Side-chain replacements in a nanobody against a bacterial calcium-binding protein

The target, a bacterial calcium-binding protein or one domain of it: MIDEAVVDCYNESEQAMGLFTMIEESLSLPFPITIFGVQVTVEAVRQNDTGEVVAVCTRGRERQNIPIVDLPLPTPRPKGAEWIEAYRRWARGR

The starting nanobody, numbered sequentially along its chain: DVQLVESGGGSVQAGGSLRLSCAASGKLPSRYAYGWFRQAPGKEREGVAAGLSSSGATYYADSVKGRFTVSLDNAENTVYLQMNSLKPEDTALYYCAAGKLGDSGDLNGDSAPYWGQGTQVTVSS

The two are predicted to dock like this:
Amino acid sequence: MIDEAVVDCYNESEQAMGLFTMIEESLSLPFPITIFGVQVTVEAVRQNDTGEVVAVCTRGRERQNIPIVDLPLPTPRPKGAEWIEAYRRWARGR
Amino acid sequence: DVQLVESGGGSVQAGGSLRLSCAASGKLPSRYAYGWFRQAPGKEREGVAAGLSSSGATYYADSVKGRFTVSLDNAENTVYLQMNSLKPEDTALYYCAAGKLGDSGDLNGDSAPYWGQGTQVTVSS
């Protein structure tokens, strides 16, 4: 999965963008998550100004970005969540 | 292993304030979620507030939003819950919880790896 996403990438910035592209194409959105009993909706994924992949999360009228490496995933996982897991493994191995 | 110890509970009149502390013994991972639950007599346990150590994002149950603030002191390995404008409905046993970030698990109450024993908050009218 990681190898597939980073074909022809020469640096970490290009690799992160490749993994983001796979997440953006594959992840079924929106989906709910629960953080210690508080439900939050994942509405979208983005890359921030430093190239880090973030989830756009909302509860009520509040909107906060959570780094995708920190995003708790629900059970059952949304379609395409395997690419989030690939991104996390890539981020840990750097 | 990590053990969580809550303190700061007590009795207070409605409209008052309390600050709960949750001290971690042992070493928390560098990236973790933290939060507070409460359980009133005859009710199911409910999530009150949650935060993420890395991003600083915090979330609150609708019933406490604007009155409670969850925070983290990384230097002291301590999670706080500042409770203002307390109401009798806030009377409950309050529990601290923490769990490692970066795994593929859901961090609801069924999957949280570390729990405190609870501290009682009683709000009289």

All structures here were modeled, and every effect on binding is a prediction rather than a measurement.

1. p.Gly105Asn + p.Ala112Ile seemed to enhance predicted affinity over the starting design, the first template. In the binder's CDR3, Asn105 grazed target Pro72 and Leu73, where glycine had grazed Leu73 and Arg77. Ile112 kept alanine's contact with target Phe36, which binder Ala50 now also met. A larger aliphatic group may have covered that ring better, although neither replacement was tested alone. This candidate became the template.

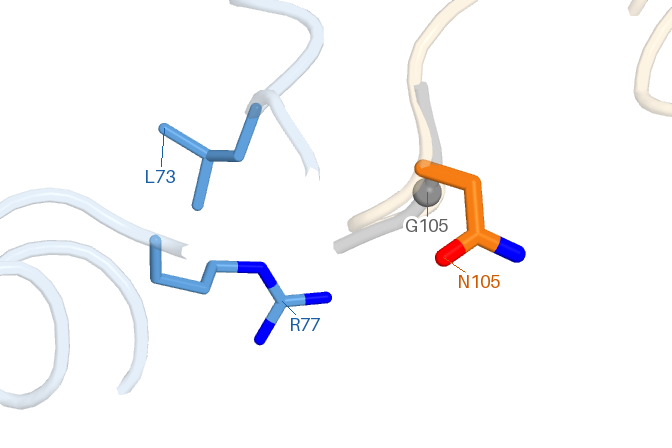
p.Gly105Asn near target Leu73 and Arg77, with the old side chain gray, the new one orange and target residues blue. Here and below, any dashes link polar atoms that lie close in one sampled model; the text counts only contacts that most of the models share.

2. The p.Ser104Asp + p.Asn105Gly change seemed to do almost nothing to predicted binding. Binder Ser104 had hydrogen-bonded to target Leu73, Arg77 and Glu85, whereas neither new residue held a steady contact. Binder Asp106 also lost target Leu73 and Pro74, while binder Asp103 traded a backbone hydrogen bond to target Arg88 for a salt bridge with Arg92. Either that bridge compensated or the lost contacts mattered little. The template stayed.

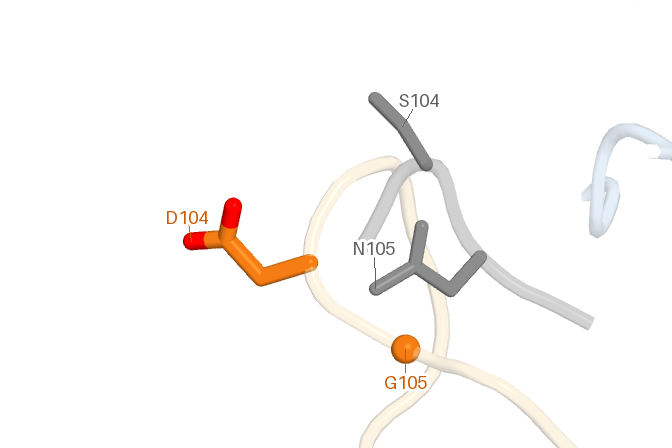
p.Ser104Asp + p.Asn105Gly, with the old binder laid onto the new pose and no target residue near enough to draw.

3. For p.Tyr32Thr + p.Asp106Arg + p.Asn108Asp + p.Gly109Glu, the computed verdict was a gain. In CDR3, Arg106 hydrogen-bonded to target Thr75, replacing aspartate's contacts with Leu73 and Pro74, and Asp108 only brushed target Thr34, against which asparagine had rested. Binder positions 32 and 109 had no steady contact before or after. Binder Leu52 and Leu107 both gained contact with target Ile35, so better hydrophobic burial may have contributed. All four replacements entered the template.

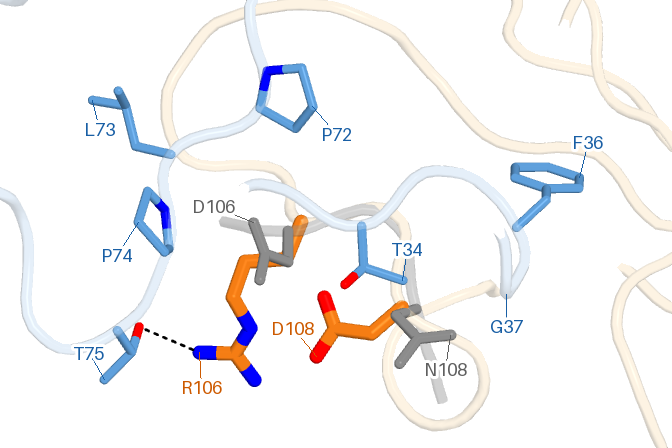
p.Asp106Arg + p.Asn108Asp beside target Thr34, Phe36 and the stretch from Pro72 to Thr75.

4. The modeled effect of p.Ala50Val + p.Ser104Gly on binding was favorable. In CDR2, Val50 reached both target Ile35 and Phe36, where alanine had met only Phe36, and its extra methyl groups plausibly suited this nonpolar patch. Binder position 104 was only marginally in contact as either residue. Binder Tyr59 gained target Arg59, while binder Phe37 lost target Gly37 and binder Leu52 lost Ile35. The pair was carried forward as the new template.

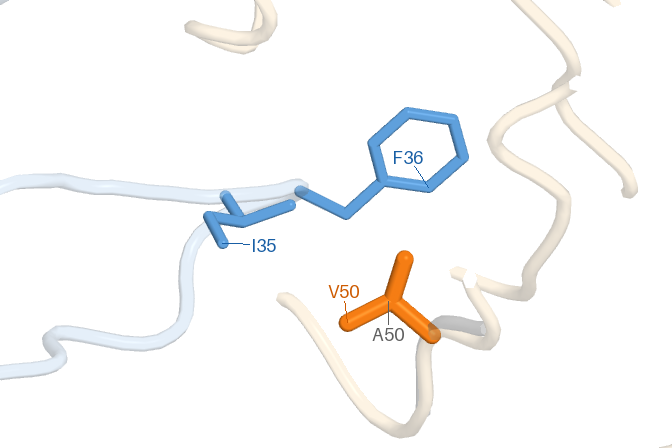
p.Ala50Val with target Ile35 and Phe36.

5. p.Ser55Arg + p.Asp108Ser seemed to diminish predicted affinity. Ser55 in CDR2 had skimmed target Asn65 and Pro67, but arginine found no steady partner. Binder Ser108 remained peripheral, near target Thr34 and Pro72. Binder Leu107 lost Pro72, which perhaps outweighed a new contact between binder Val50 and target Val38. The template was retained.

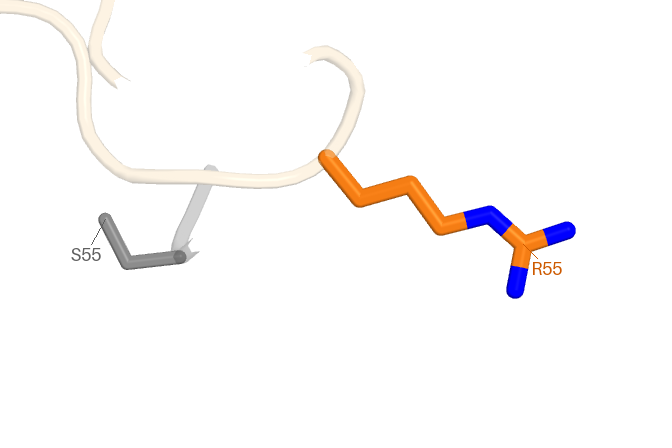
p.Ser55Arg, with the old binder laid onto the new pose and no target residue close enough to show.

6. The p.Arg31Leu + p.Gly102Leu change seemed to hurt predicted binding badly, and no reliable pose emerged. Arg31 in CDR1 had formed a salt bridge with target Asp70, which leucine could not supply. Gly102 in CDR3 had lain at the edge of target Val69 and Asp70, where a side chain might not fit. Either could have been responsible, and both were discarded.

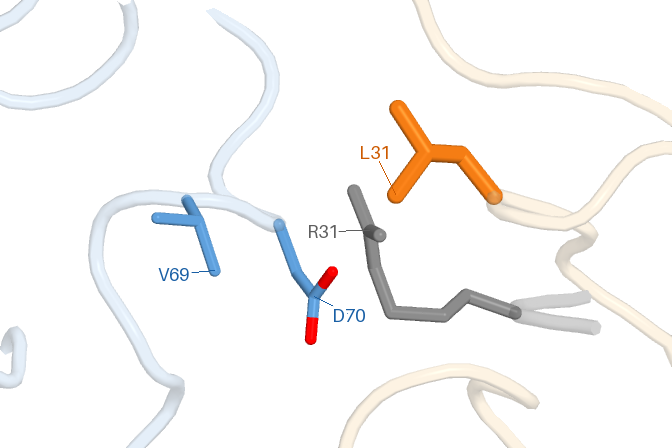
p.Arg31Leu with target Val69 and Asp70.

7. For p.Tyr59Ala + p.Gly102Glu, the predicted verdict was a large loss. Binder Tyr59 had spanned target Ile35, Val38, Val40, Arg59, Gln64 and Ile66, while alanine reached only Val38. Binder Glu102 made no steady contact and may have been repelled by target Asp70. Binder Leu107 also lost target Ile35, Pro72 and its backbone bond to Phe36. New contacts from binder Val50, Ala57 and Asp103 evidently did not compensate, so the template stood.

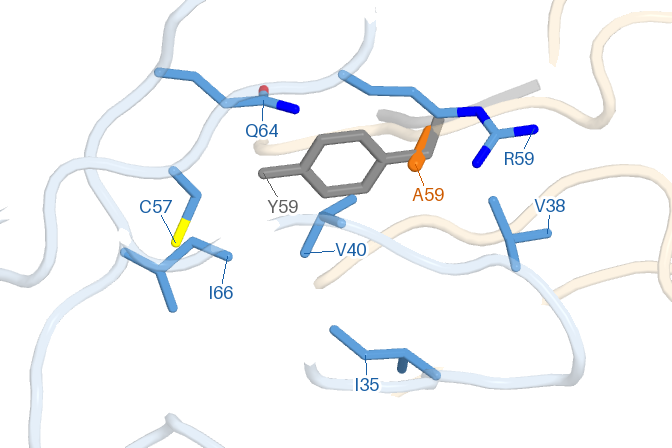
p.Tyr59Ala among target Ile35, Val38, Val40, Arg59, Gln64 and Ile66.

8. The computed effect of p.Tyr34Leu + p.Gly102Ile was strongly unfavorable, and the binder could not be placed with confidence. Tyr34 in CDR1 had only grazed target Phe36, and binder Gly102 had only grazed target Val69 and Asp70. Such light contacts did not explain the result, though altered loop shape might. Neither replacement was kept.

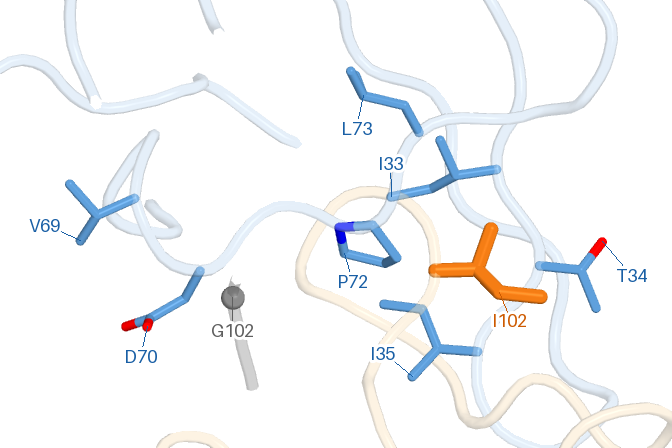
p.Gly102Ile laid onto the earlier pose, near target Ile35, Val69, Asp70 and Pro72.

9. p.Gly56Arg + p.Ala97Ser + p.Asn105Asp + p.Leu107Val seemed to diminish predicted affinity sharply. Binder Arg56 and Asp105 lost their predecessors' faint contacts with target Gln64 and Pro72, respectively. Binder Ser97 still met target Phe36, and Val107 preserved leucine's contacts, including the backbone bond. The contacts thus left the drop largely unexplained, although a hydroxyl beside the ring or a shorter aliphatic chain could have been costly. The template was unchanged.

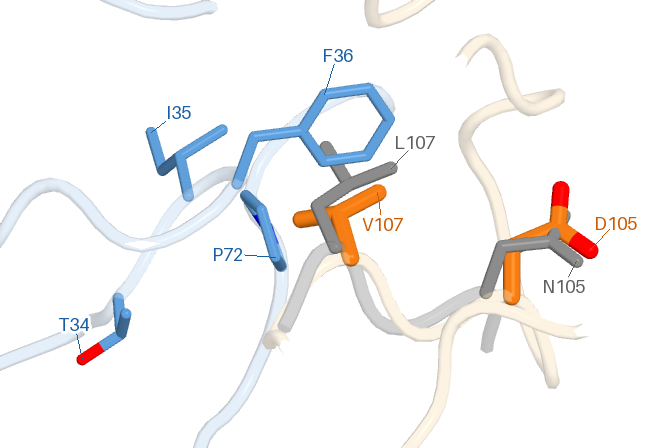
p.Leu107Val + p.Asn105Asp with target Thr34, Ile35, Phe36 and Pro72.

10. The p.Tyr34Phe + p.Gly35Ser change seemed to hurt greatly in the prediction, leaving the pose uncertain. Both original CDR1 residues had lightly touched target Phe36. Serine may have taken up room needed by that ring, or the tyrosine hydroxyl may have supported the binder's own structure. The pair was dropped.

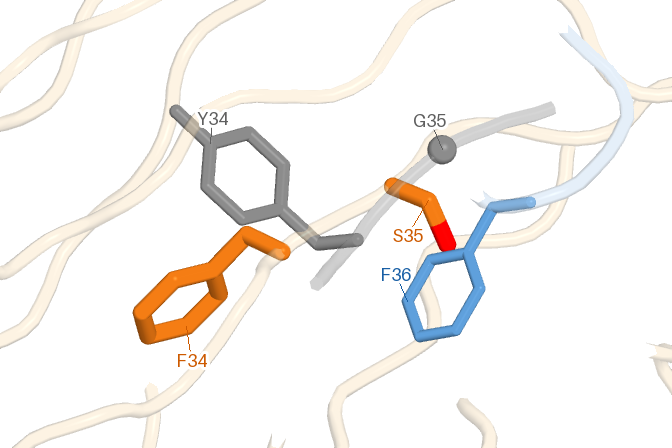
p.Gly35Ser + p.Tyr34Phe beside target Phe36.

11. For p.Tyr34His + p.Leu52Pro + p.Tyr59Val + p.Ala97Gly, the modeled verdict was a heavy loss, without a dependable pose. In the template, binder Tyr34 and Ala97 had bordered target Phe36, Leu52 had rested against target Ile66, and Tyr59 had covered the target's strands. The candidate probably removed too much nonpolar surface, and proline could have distorted CDR2. It was set aside.

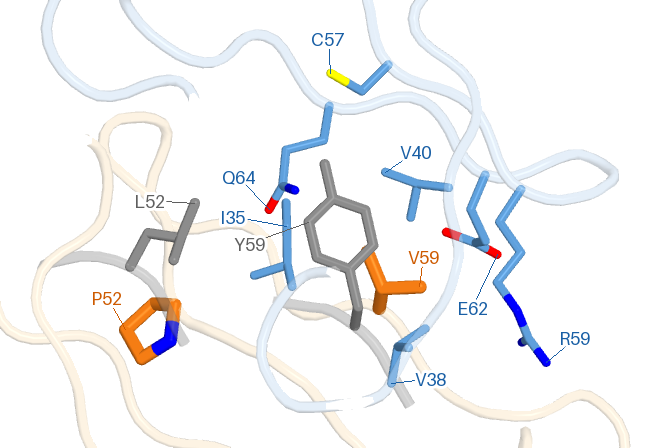
p.Tyr59Val + p.Leu52Pro near target Ile35, Val38, Val40, Arg59 and Gln64.

12. The predicted effect of p.Tyr34Pro + p.Asp103Phe + p.Arg106Met + p.Ile112Tyr was very unfavorable, and no placement was trustworthy. Phenylalanine could not reproduce the salt bridge from binder Asp103 to target Arg92. Binder Arg106 had by then only brushed target Leu73 and Thr75. Around target Phe36, tyrosine may have been too bulky for binder position 112, and proline may have disrupted the backbone at 34. The template stayed.

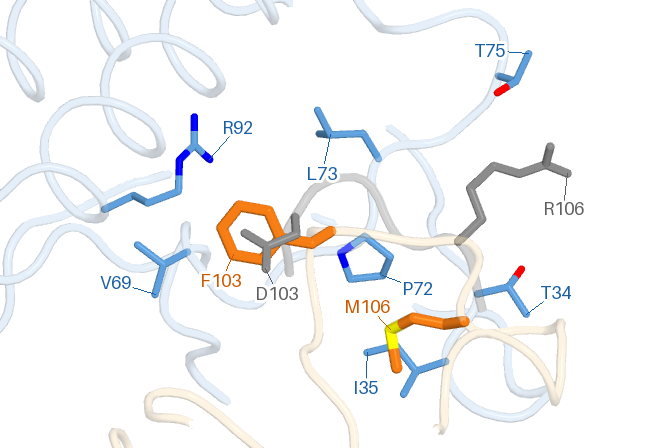
p.Asp103Phe + p.Arg106Met with target Pro72, Leu73, Thr75 and Arg92.

13. p.Leu52Ala + p.Ser54Arg seemed to weaken predicted affinity greatly, with no well-defined pose. In CDR2, Leu52 had leaned on target Ile66 and Ser54 had hydrogen-bonded to target Asp70. Alanine offered less hydrophobic surface, and arginine, despite its complementary charge, may have been too long for serine's place. Neither was adopted.

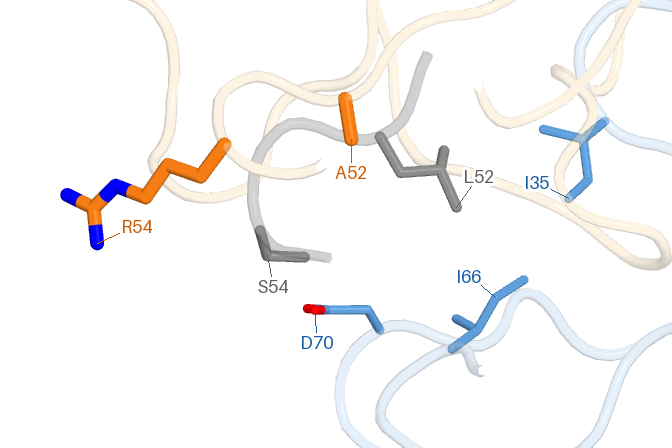
p.Ser54Arg + p.Leu52Ala laid onto the earlier pose, with target Ile35, Ile66 and Asp70.

14. The p.Arg31Ser + p.Gly35Arg + p.Gly56Asp + p.Tyr59Asp change seemed to hurt modeled binding severely, and the pose was unresolved. It removed the binder arginine that had paired with target Asp70 and put a charge where binder Tyr59 had covered nonpolar side chains. Charges also replaced binder glycines bordering target Phe36 and Gln64. Any of these could have contributed, and the template was kept.

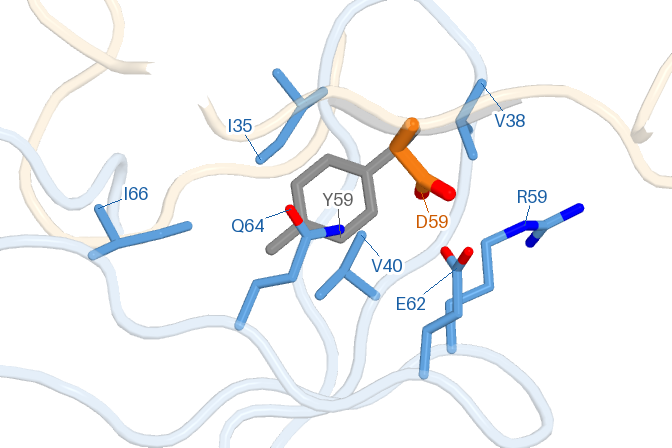
p.Tyr59Asp laid onto the earlier pose, among target Ile35, Val38, Val40, Arg59 and Ile66.

15. For p.Tyr34Lys + p.Thr58Gly, the computed verdict was a major loss, with no convincing pose. Thr58 in CDR2 had made a backbone hydrogen bond to target Gln64. Glycine could in principle do likewise, but might have loosened the strand. Lysine at binder position 34 removed an aromatic ring and brought charge near target Phe36. Both replacements were rejected.

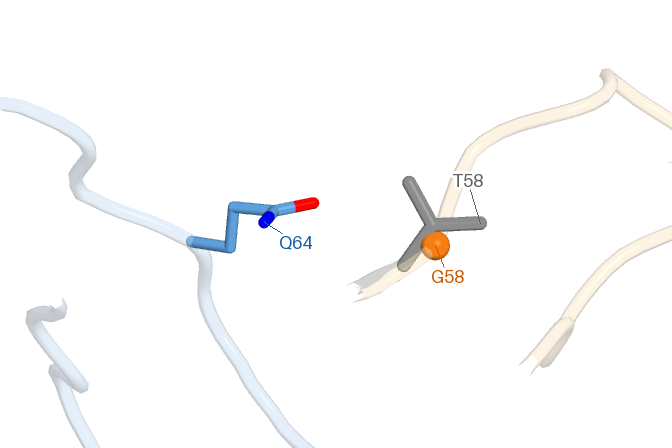
p.Thr58Gly laid onto the earlier pose, beside target Gln64.

16. The expected effect of p.Val50Ala + p.Ala57Gly + p.Gly99Arg + p.Gly102Tyr on binding was strongly unfavorable. Binder Ala50 still met target Ile35 and Phe36, while Gly57 loosened alanine's contact with target Gln64. In CDR3, Arg99 pressed against Phe36 and Tyr102 reached target Arg92, where the glycines had made only glancing contacts. Binder Phe37 and Leu52 regained target Gly37 and Ile35, but binder Tyr59 lost target Arg59. The added contacts may have come at the price of loop strain. The template stood.

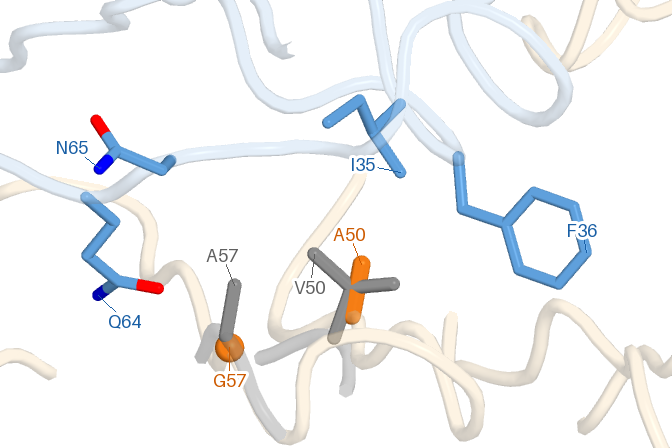
p.Val50Ala + p.Ala57Gly with target Ile35, Phe36, Gln64 and Asn65.

17. p.Ala97His + p.Leu107Ala seemed to diminish predicted affinity steeply, and the model gave no credible pose. Binder Leu107 had lain against target Ile35, Phe36 and Pro72, with a backbone bond to Phe36. Alanine probably left that patch underfilled, while histidine may have crowded Phe36 at binder position 97. This pair was not kept.

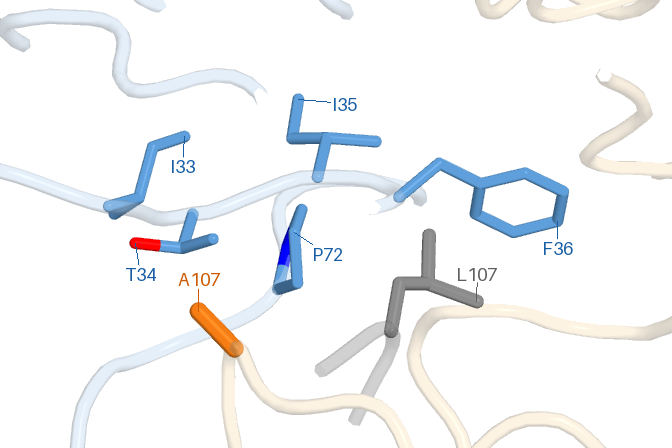
p.Leu107Ala laid onto the earlier pose, with target Ile35, Phe36 and Pro72.

The best design overall was candidate 4, which combined the replacements of candidates 1, 3 and 4. It was predicted to bind far better than the start, with a confidently modeled interface.

Its sequence: DVQLVESGGGSVQAGGSLRLSCAASGKLPSRTAYGWFRQAPGKEREGVAVGLSSSGATYYADSVKGRFTVSLDNAENTVYLQMNSLKPEDTALYYCAAGKLGDGNRLDEDSIPYWGQGTQVTVSS

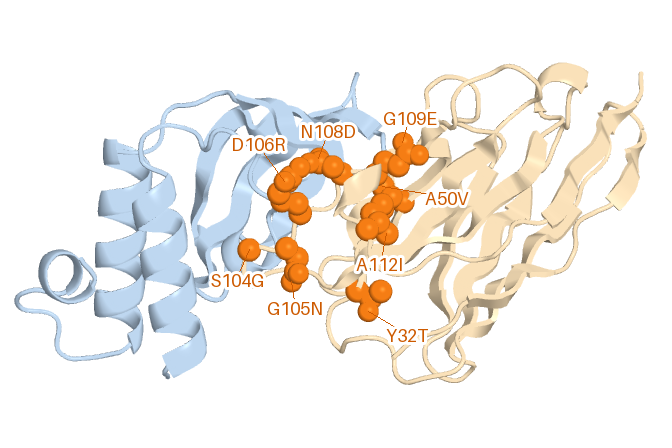
The final complex, with the target pale blue, the binder pale orange and side chains that differ from the start as orange spheres.

What did this target want? Because replacements always came in groups, preferences at single positions remained inferences. The predictions favored a nonpolar enclosure for target Phe36 and neighboring Ile35, built from binder Ala33, Phe37, Val50, Ala97, Leu107 and Ile112, with Leu107 also bonding to the target backbone. They favored a large aromatic residue at binder position 59 across the target's strands, and leucine at 52 against target Ile66.

Around this core, the favored design paired binder Arg31 and Ser54 with target Asp70, binder Asp62 with target Arg59, binder Lys65 with target Glu62, and binder Asp103 with target Arg92. Binder Thr58 and Tyr60 added backbone hydrogen bonds.

The predictions argued against shrinking binder Leu52, Tyr59 or Leu107, removing Arg31, or crowding target Phe36 with polar or charged groups. They also favored leaving binder Tyr34, Gly35 and Gly102 alone: despite their light contacts, every candidate that altered one was predicted to bind far worse.